Side-chain changes in a minibinder against a putative Fis-like DNA-binding protein

The target, a putative Fis-like DNA-binding protein from Legionellales: MTTIGNEAGDTTSSLAASVTQSVQKYFTELKGTDPVDLYQFVLEEIETPLFRAVMEHCKYNQSRAAIMLGISRGTLRTKLRRYFDDKYVGTRD

The starting binder, 65 residues long: SSSSRLERFIATLRRAISTLREITKIVERAAKEVDNKEELEKFMKEIKEVIEEFKEIVEELEAAS

In silico complex, binder last:
Amino acid sequence: MTTIGNEAGDTTSSLAASVTQSVQKYFTELKGTDPVDLYQFVLEEIETPLFRAVMEHCKYNQSRAAIMLGISRGTLRTKLRRYFDDKYVGTRD
Amino acid sequence: SSSSRLERFIATLRRAISTLREITKIVERAAKEVDNKEELEKFMKEIKEVIEEFKEIVEELEAAS
């Protein structure tokens, strides 16, 4: 389910469209409410698939993934928990 | 005022564009270290498309203001 044409082809196009559609929804809400932190929303949408791909490549080794991503291991753990809950907690270091 | 809220929204989009450009640099460097760099290169292209869409949104908002 990771790179098969079913997901890879559709998901690749769907990611860009989904993020853009979500940003357009935030723009629409600007007229009636104070802006939310659009920056954090976009960051999360992009980092989720990126971190999944890198973790899979590193065979779930968090230290290797942190090095590849250029962030501290503590930062990676915090983001992995936020984006994926406990899926990677207790995996290999 | 509504103009001030619009300006803050535009500034937020510009900040996001800048951050996405930095992420593409990270992805590019990571792609040099993986066996299957094709997946990361495709992802980098997706990020660049998002950047272009955000730039178009900013342009539309500035033209309307």
């Amino acid at each position: 389910m990771t790179t098969i044409g079913n997901e890879a082809g559709d998901t690749t196009s769907s990611l860009a469209a989904s993020v853009t559609q979500s940003v357009q929804k935030y723009f629409t809400e600007l007229k009636g409410t104070d802006p939310v932190d659009l920056y954090q929303f976009v960051l999360e949408e992009i980092e989720t698939p990126l971190f999944r791909a890198v973790m899979e490549h590193c065979k779930y080794n968090q230290s290797r993934a942190a090095i590849m991503l250029g962030i501290s291991r503590g930062t990676l753990r915090t983001k992995l928990r936020r984006y994926f809950d406990d899926k990677y907690v207790g995996t290999r270091d | 005022s509504s103009s001030s809220r619009l300006e803050r929204f535009i500034a937020t989009l510009r900040r996001a564009i800048s951050t996405l450009r930095e992420i593409t640099k990270i992805v590019e460097r990571a792609a040099k270290e993986v066996d299957n760099k094709e997946e990361l290169e495709k992802f980098m292209k997706e990020i660049k498309e998002v950047i272009e869409e955000f730039k178009e949104i900013v342009e539309e908002l500035e033209a309307a203001s």

The binder laid two helices across a mostly helical, hydrophobic site. Its first helix ran from target F27, L38 and Y39 past I46 to M68 and L69, while its second covered target L15, A16, V19, T20 and V23. All structures and outcomes here were computed, so they are plausible predictions that no experiment has checked. Each round made one change to the parent sequence, meaning the best design up to that point.

1. E39M replaced a glutamate in the binder's second helix that only grazed target A53. The variant underperformed in silico and was dropped. It could not be placed on the target with confidence, so there were no new contacts to explain the loss.

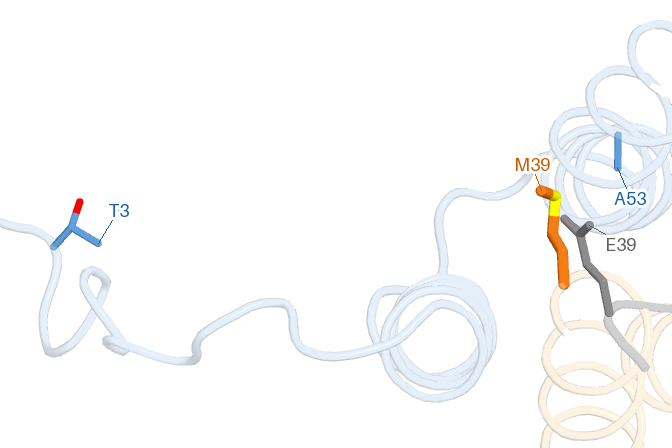
E39M beside target T3 and A53, with the old side chain in gray, the new one in orange and target residues in blue. These views use one predicted model apiece and draw its polar contacts as dashes; a bond that most other predictions lack is treated as absent in the text.

2. T19W changed a first-helix threonine that lay against target Y39 and hydrogen-bonded to it. In silico it underperformed, and T19 stayed. No reliable binding arrangement emerged, but tryptophan lacks the threonine hydroxyl and may have been too large for the space.

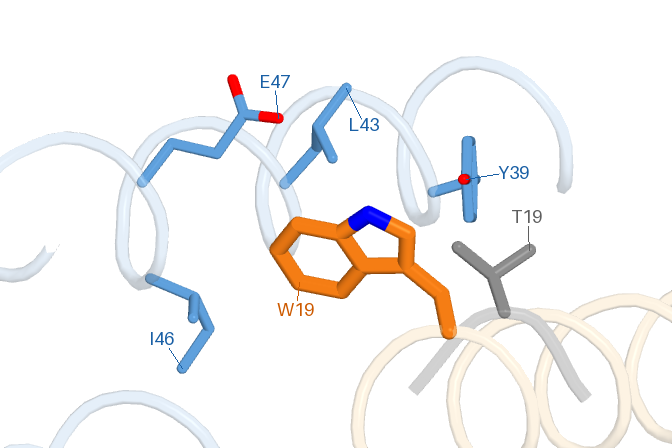
T19W with target Y39, L43, I46 and E47.

3. A30I enlarged a first-helix alanine that rested on target M68. This change outperformed the parent sequence in silico and was carried forward. I30 still met M68, while binder R29 gained a hydrogen bond to the M68 backbone and binder E46 gained contact with target L15. The larger hydrophobic side chain probably seated this end of the helix better.

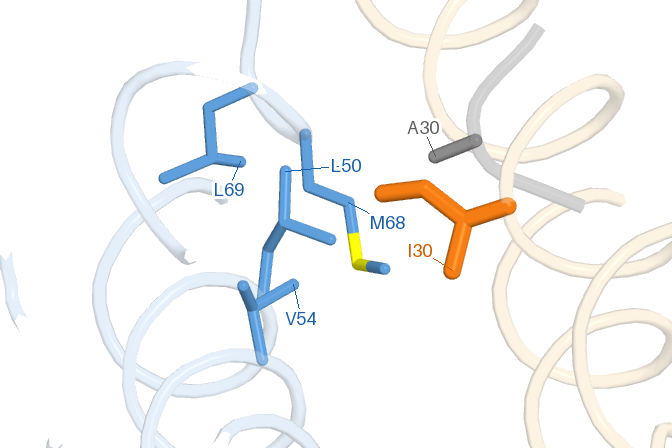
A30I among target L50, V54, M68 and L69.

4. E53I altered a second-helix glutamate that leaned on target T20. It underperformed by a wide margin in silico and was discarded. The modelled complex was too uncertain to read. One possibility is that isoleucine, which branches close to the backbone, fitted poorly against T20.

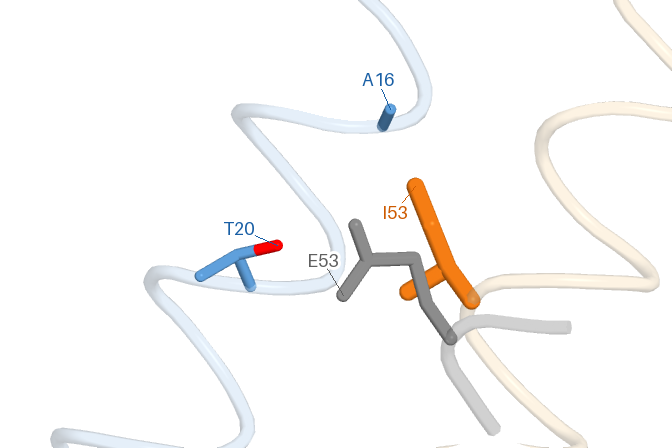
E53I near target A16 and T20.

5. I57A trimmed a second-helix isoleucine that just reached target V23. The result underperformed in silico, leaving the parent sequence as it was. A57 contacted target F27, and binder E46 lost its hydrogen bond to the backbone of target A16. Despite the new contact, alanine may have covered too little hydrophobic surface.

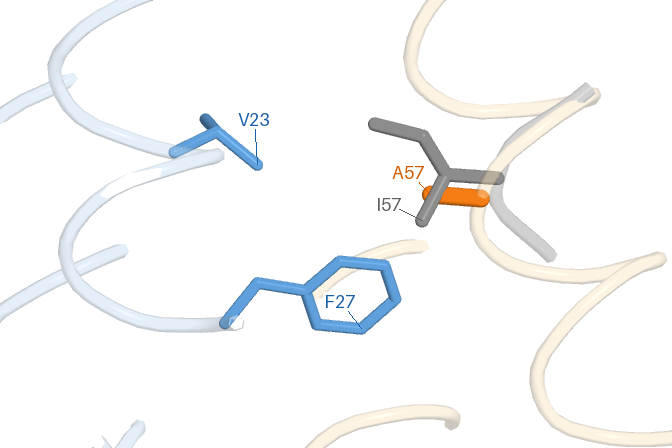
I57A with target V23 and F27.

6. F9L removed a first-helix ring that sat against target Y26, F27 and L38. The variant ran about level in silico and was not adopted. L9 retained only F27, and the hydrogen bond from binder E46 to target A16 disappeared again. Leucine apparently sufficed here, and losing that bond was probably not the whole explanation for round 5.

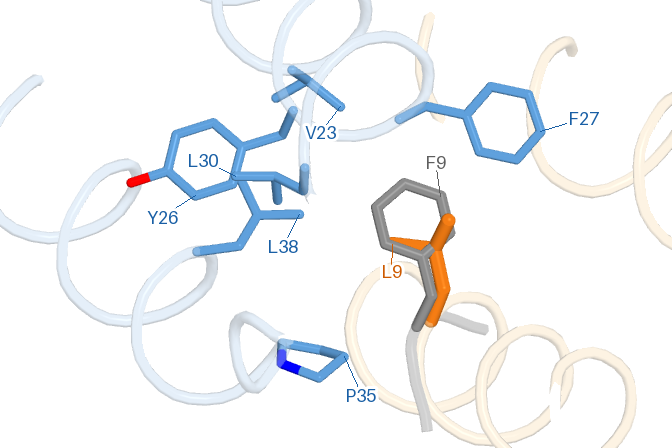
F9L among target V23, Y26, F27, L30, P35 and L38.

7. I57M returned to the isoleucine at the edge of target V23. Methionine outperformed it in silico and entered the parent sequence. M57 pressed against both V23 and Q24 of the target, although binder F54 lost contact with target V19. Taken with the alanine result, this suggested that the position benefited from a long, flexible side chain able to span the gap.

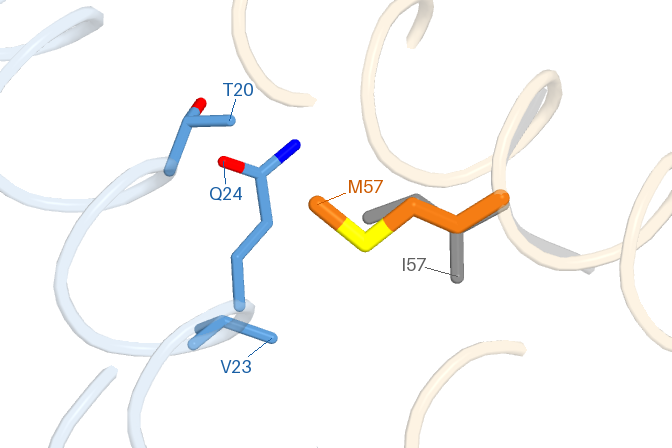
I57M beside target T20, V23 and Q24.

8. R15V shortened a first-helix arginine lying along target Y39. It underperformed in silico, so R15 remained. V15 also touched Y39, and the contacts alone did not explain the difference. Valine's low helix propensity, or the loss of a positive charge near the aromatic ring, may have contributed.

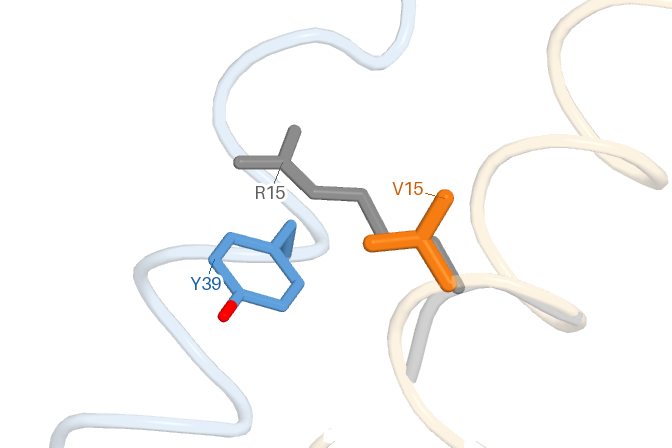
R15V next to target Y39.

9. E46Q neutralized a second-helix glutamate that, in this parent sequence, hydrogen-bonded to the backbone of target L15 and A16. The amide underperformed the acid in silico and was set aside. Q46 made neither bond and merely brushed target S14, L15 and A16. These residues lie at the start of a helix, where exposed backbone NH groups likely favor a negative carboxylate.

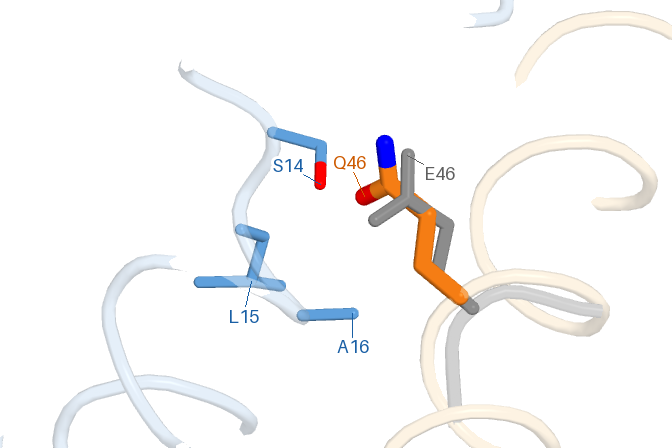
E46Q with target S14, L15 and A16.

10. R8F exchanged a first-helix arginine that had only glancing contact with target P35. Performance in silico was essentially unchanged, and R8 was retained. F8 settled against target P35 and V36, but that extra contact at the rim of the site seemed to be worth little.

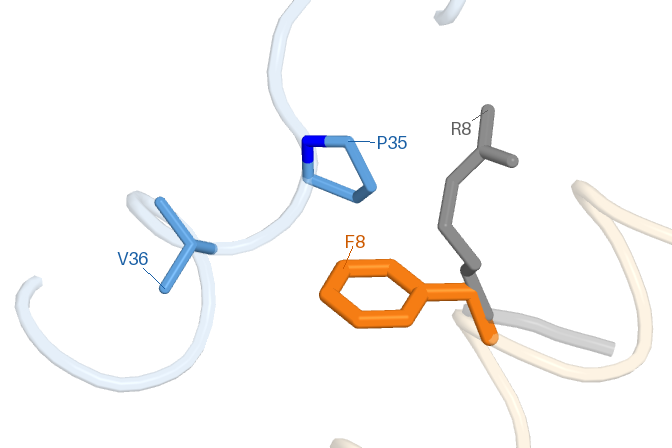
R8F beside target P35 and V36.

11. R29F replaced the first-helix arginine that hydrogen-bonded to the backbone of target M68. In silico the variant underperformed severely and was rejected. F29 hardly reached M68, and binder V27 came away from target L50. Phenylalanine's side chain cannot donate a hydrogen bond, and losing that tether may have loosened the neighboring packing.

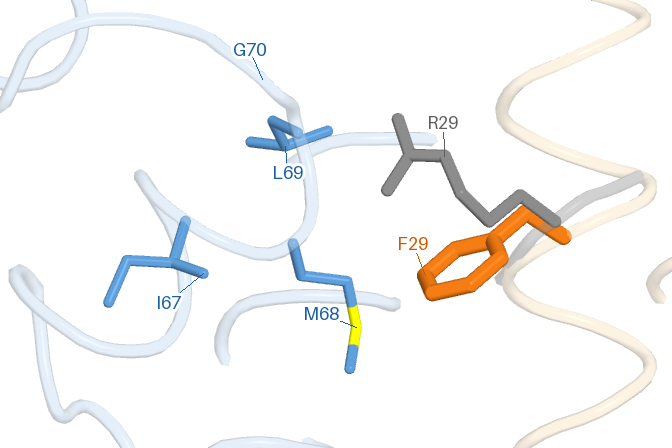
R29F with target I67, M68, L69 and G70.

12. A16L extended a first-helix alanine in contact with target Y39. It outperformed the parent sequence in silico and was kept. L16 reached target V42 as well as Y39, and binder V50 picked up contact with target V19. Leucine probably filled hydrophobic space that alanine had left empty, while remaining well suited to a helix.

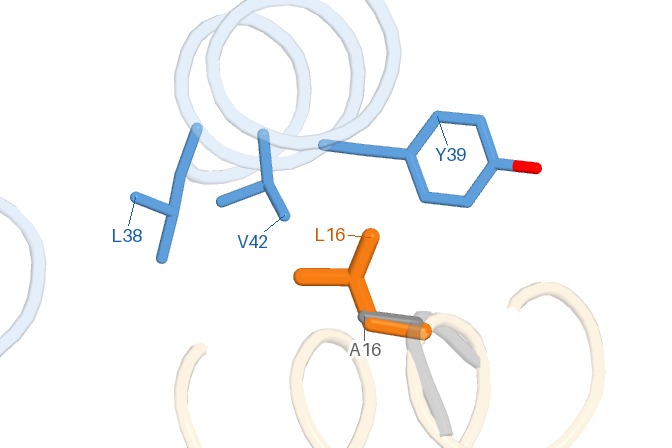
A16L among target L38, Y39 and V42.

13. E53A revisited the second-helix glutamate resting on target T20. The two versions fared about equally in silico, and E53 stayed. A53 still met T20. The charge therefore looked dispensable, which pointed to isoleucine's shape as the likelier problem in round 4.

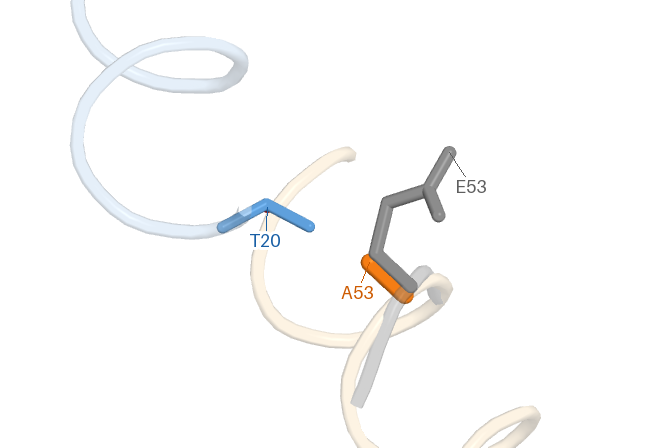
E53A next to target T20.

14. R8L changed the first-helix arginine that by now lay against target P35. It roughly matched the parent sequence in silico and was not taken forward. L8 preserved the P35 contact, while binder R5 stopped packing against target G32, apparently at little cost.

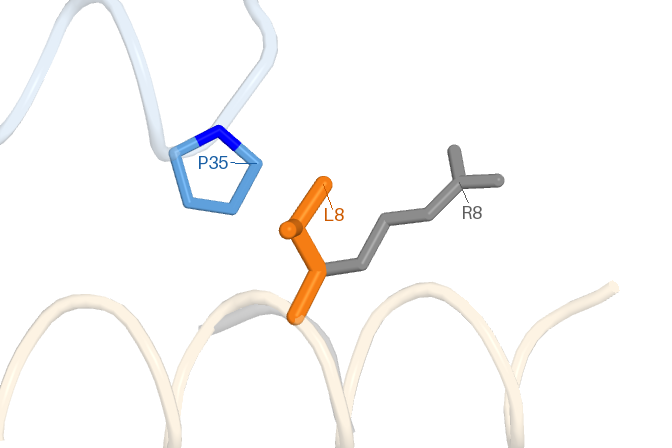
R8L beside target P35.

15. R8Y put tyrosine in place of the same arginine on target P35. Again there was no clear difference in silico, and the parent sequence stood. Y8 only skimmed target Y26 and D37, and binder R5 lost its packing with target G32. With phenylalanine, leucine and tyrosine all tolerated, this position appeared to contribute little.

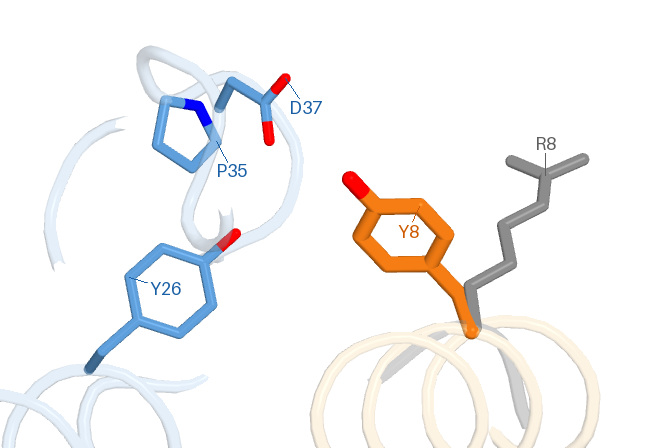
R8Y with target Y26, P35 and D37.

16. F43V shrank a second-helix phenylalanine that touched target L15, I46, P49 and L50. The variant held about even in silico, so F43 remained. V43 kept only P49 and L50, while binder I30 gained target L69 and binder R8 lost target P35. Repacking may have offset the missing ring, though the contacts did not settle this.

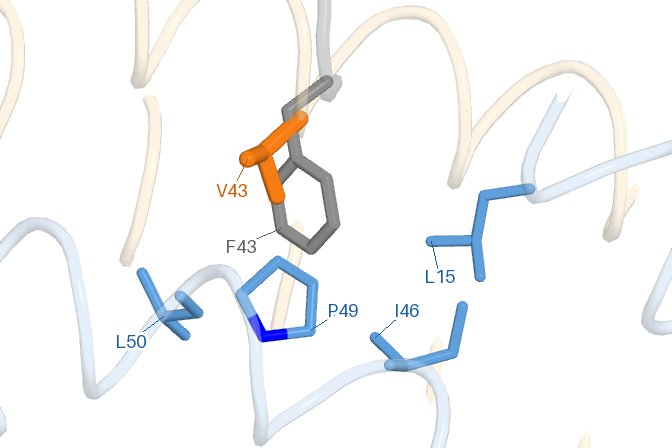
F43V among target L15, I46, P49 and L50.

The best design carried A16L/A30I/I57M and far outperformed the starting binder in silico, with a confidently predicted interface. Its sequence was: SSSSRLERFIATLRRLISTLREITKIVERIAKEVDNKEELEKFMKEIKEVIEEFKEMVEELEAAS

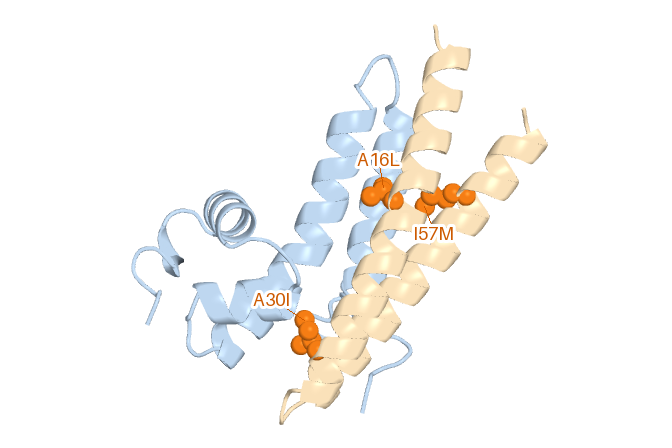
The whole final complex, with the target in pale blue, the binder in pale orange and the side chains of A16L/A30I/I57M as orange spheres.

For this target, the predictions favored hydrophobic side chains large enough to reach its surface: leucine at binder position 16 against target Y39 and V42, isoleucine at 30 against V54 and M68, and methionine at 57 against V23 and Q24. Binder L20, I23 and I47 covered target I46 in the middle of the site, though they were never varied. The predictions also favored keeping binder R15 and the small, hydrogen-bonding T19 at target Y39, along with charged partners for the target's backbone, namely binder R29 at M68 and binder E46 near L15 and A16.

Binder position 8 tolerated varied side chains, 9 and 43 accepted smaller hydrophobic ones, and 53 accepted alanine, all without predicted gain. The binder changes to avoid, by these predictions, were those that removed the hydrogen bonds at 19, 29 or 46, put a β-branched residue at 15 or 53, cut 57 back to alanine or, for reasons that remained unclear, placed methionine at 39.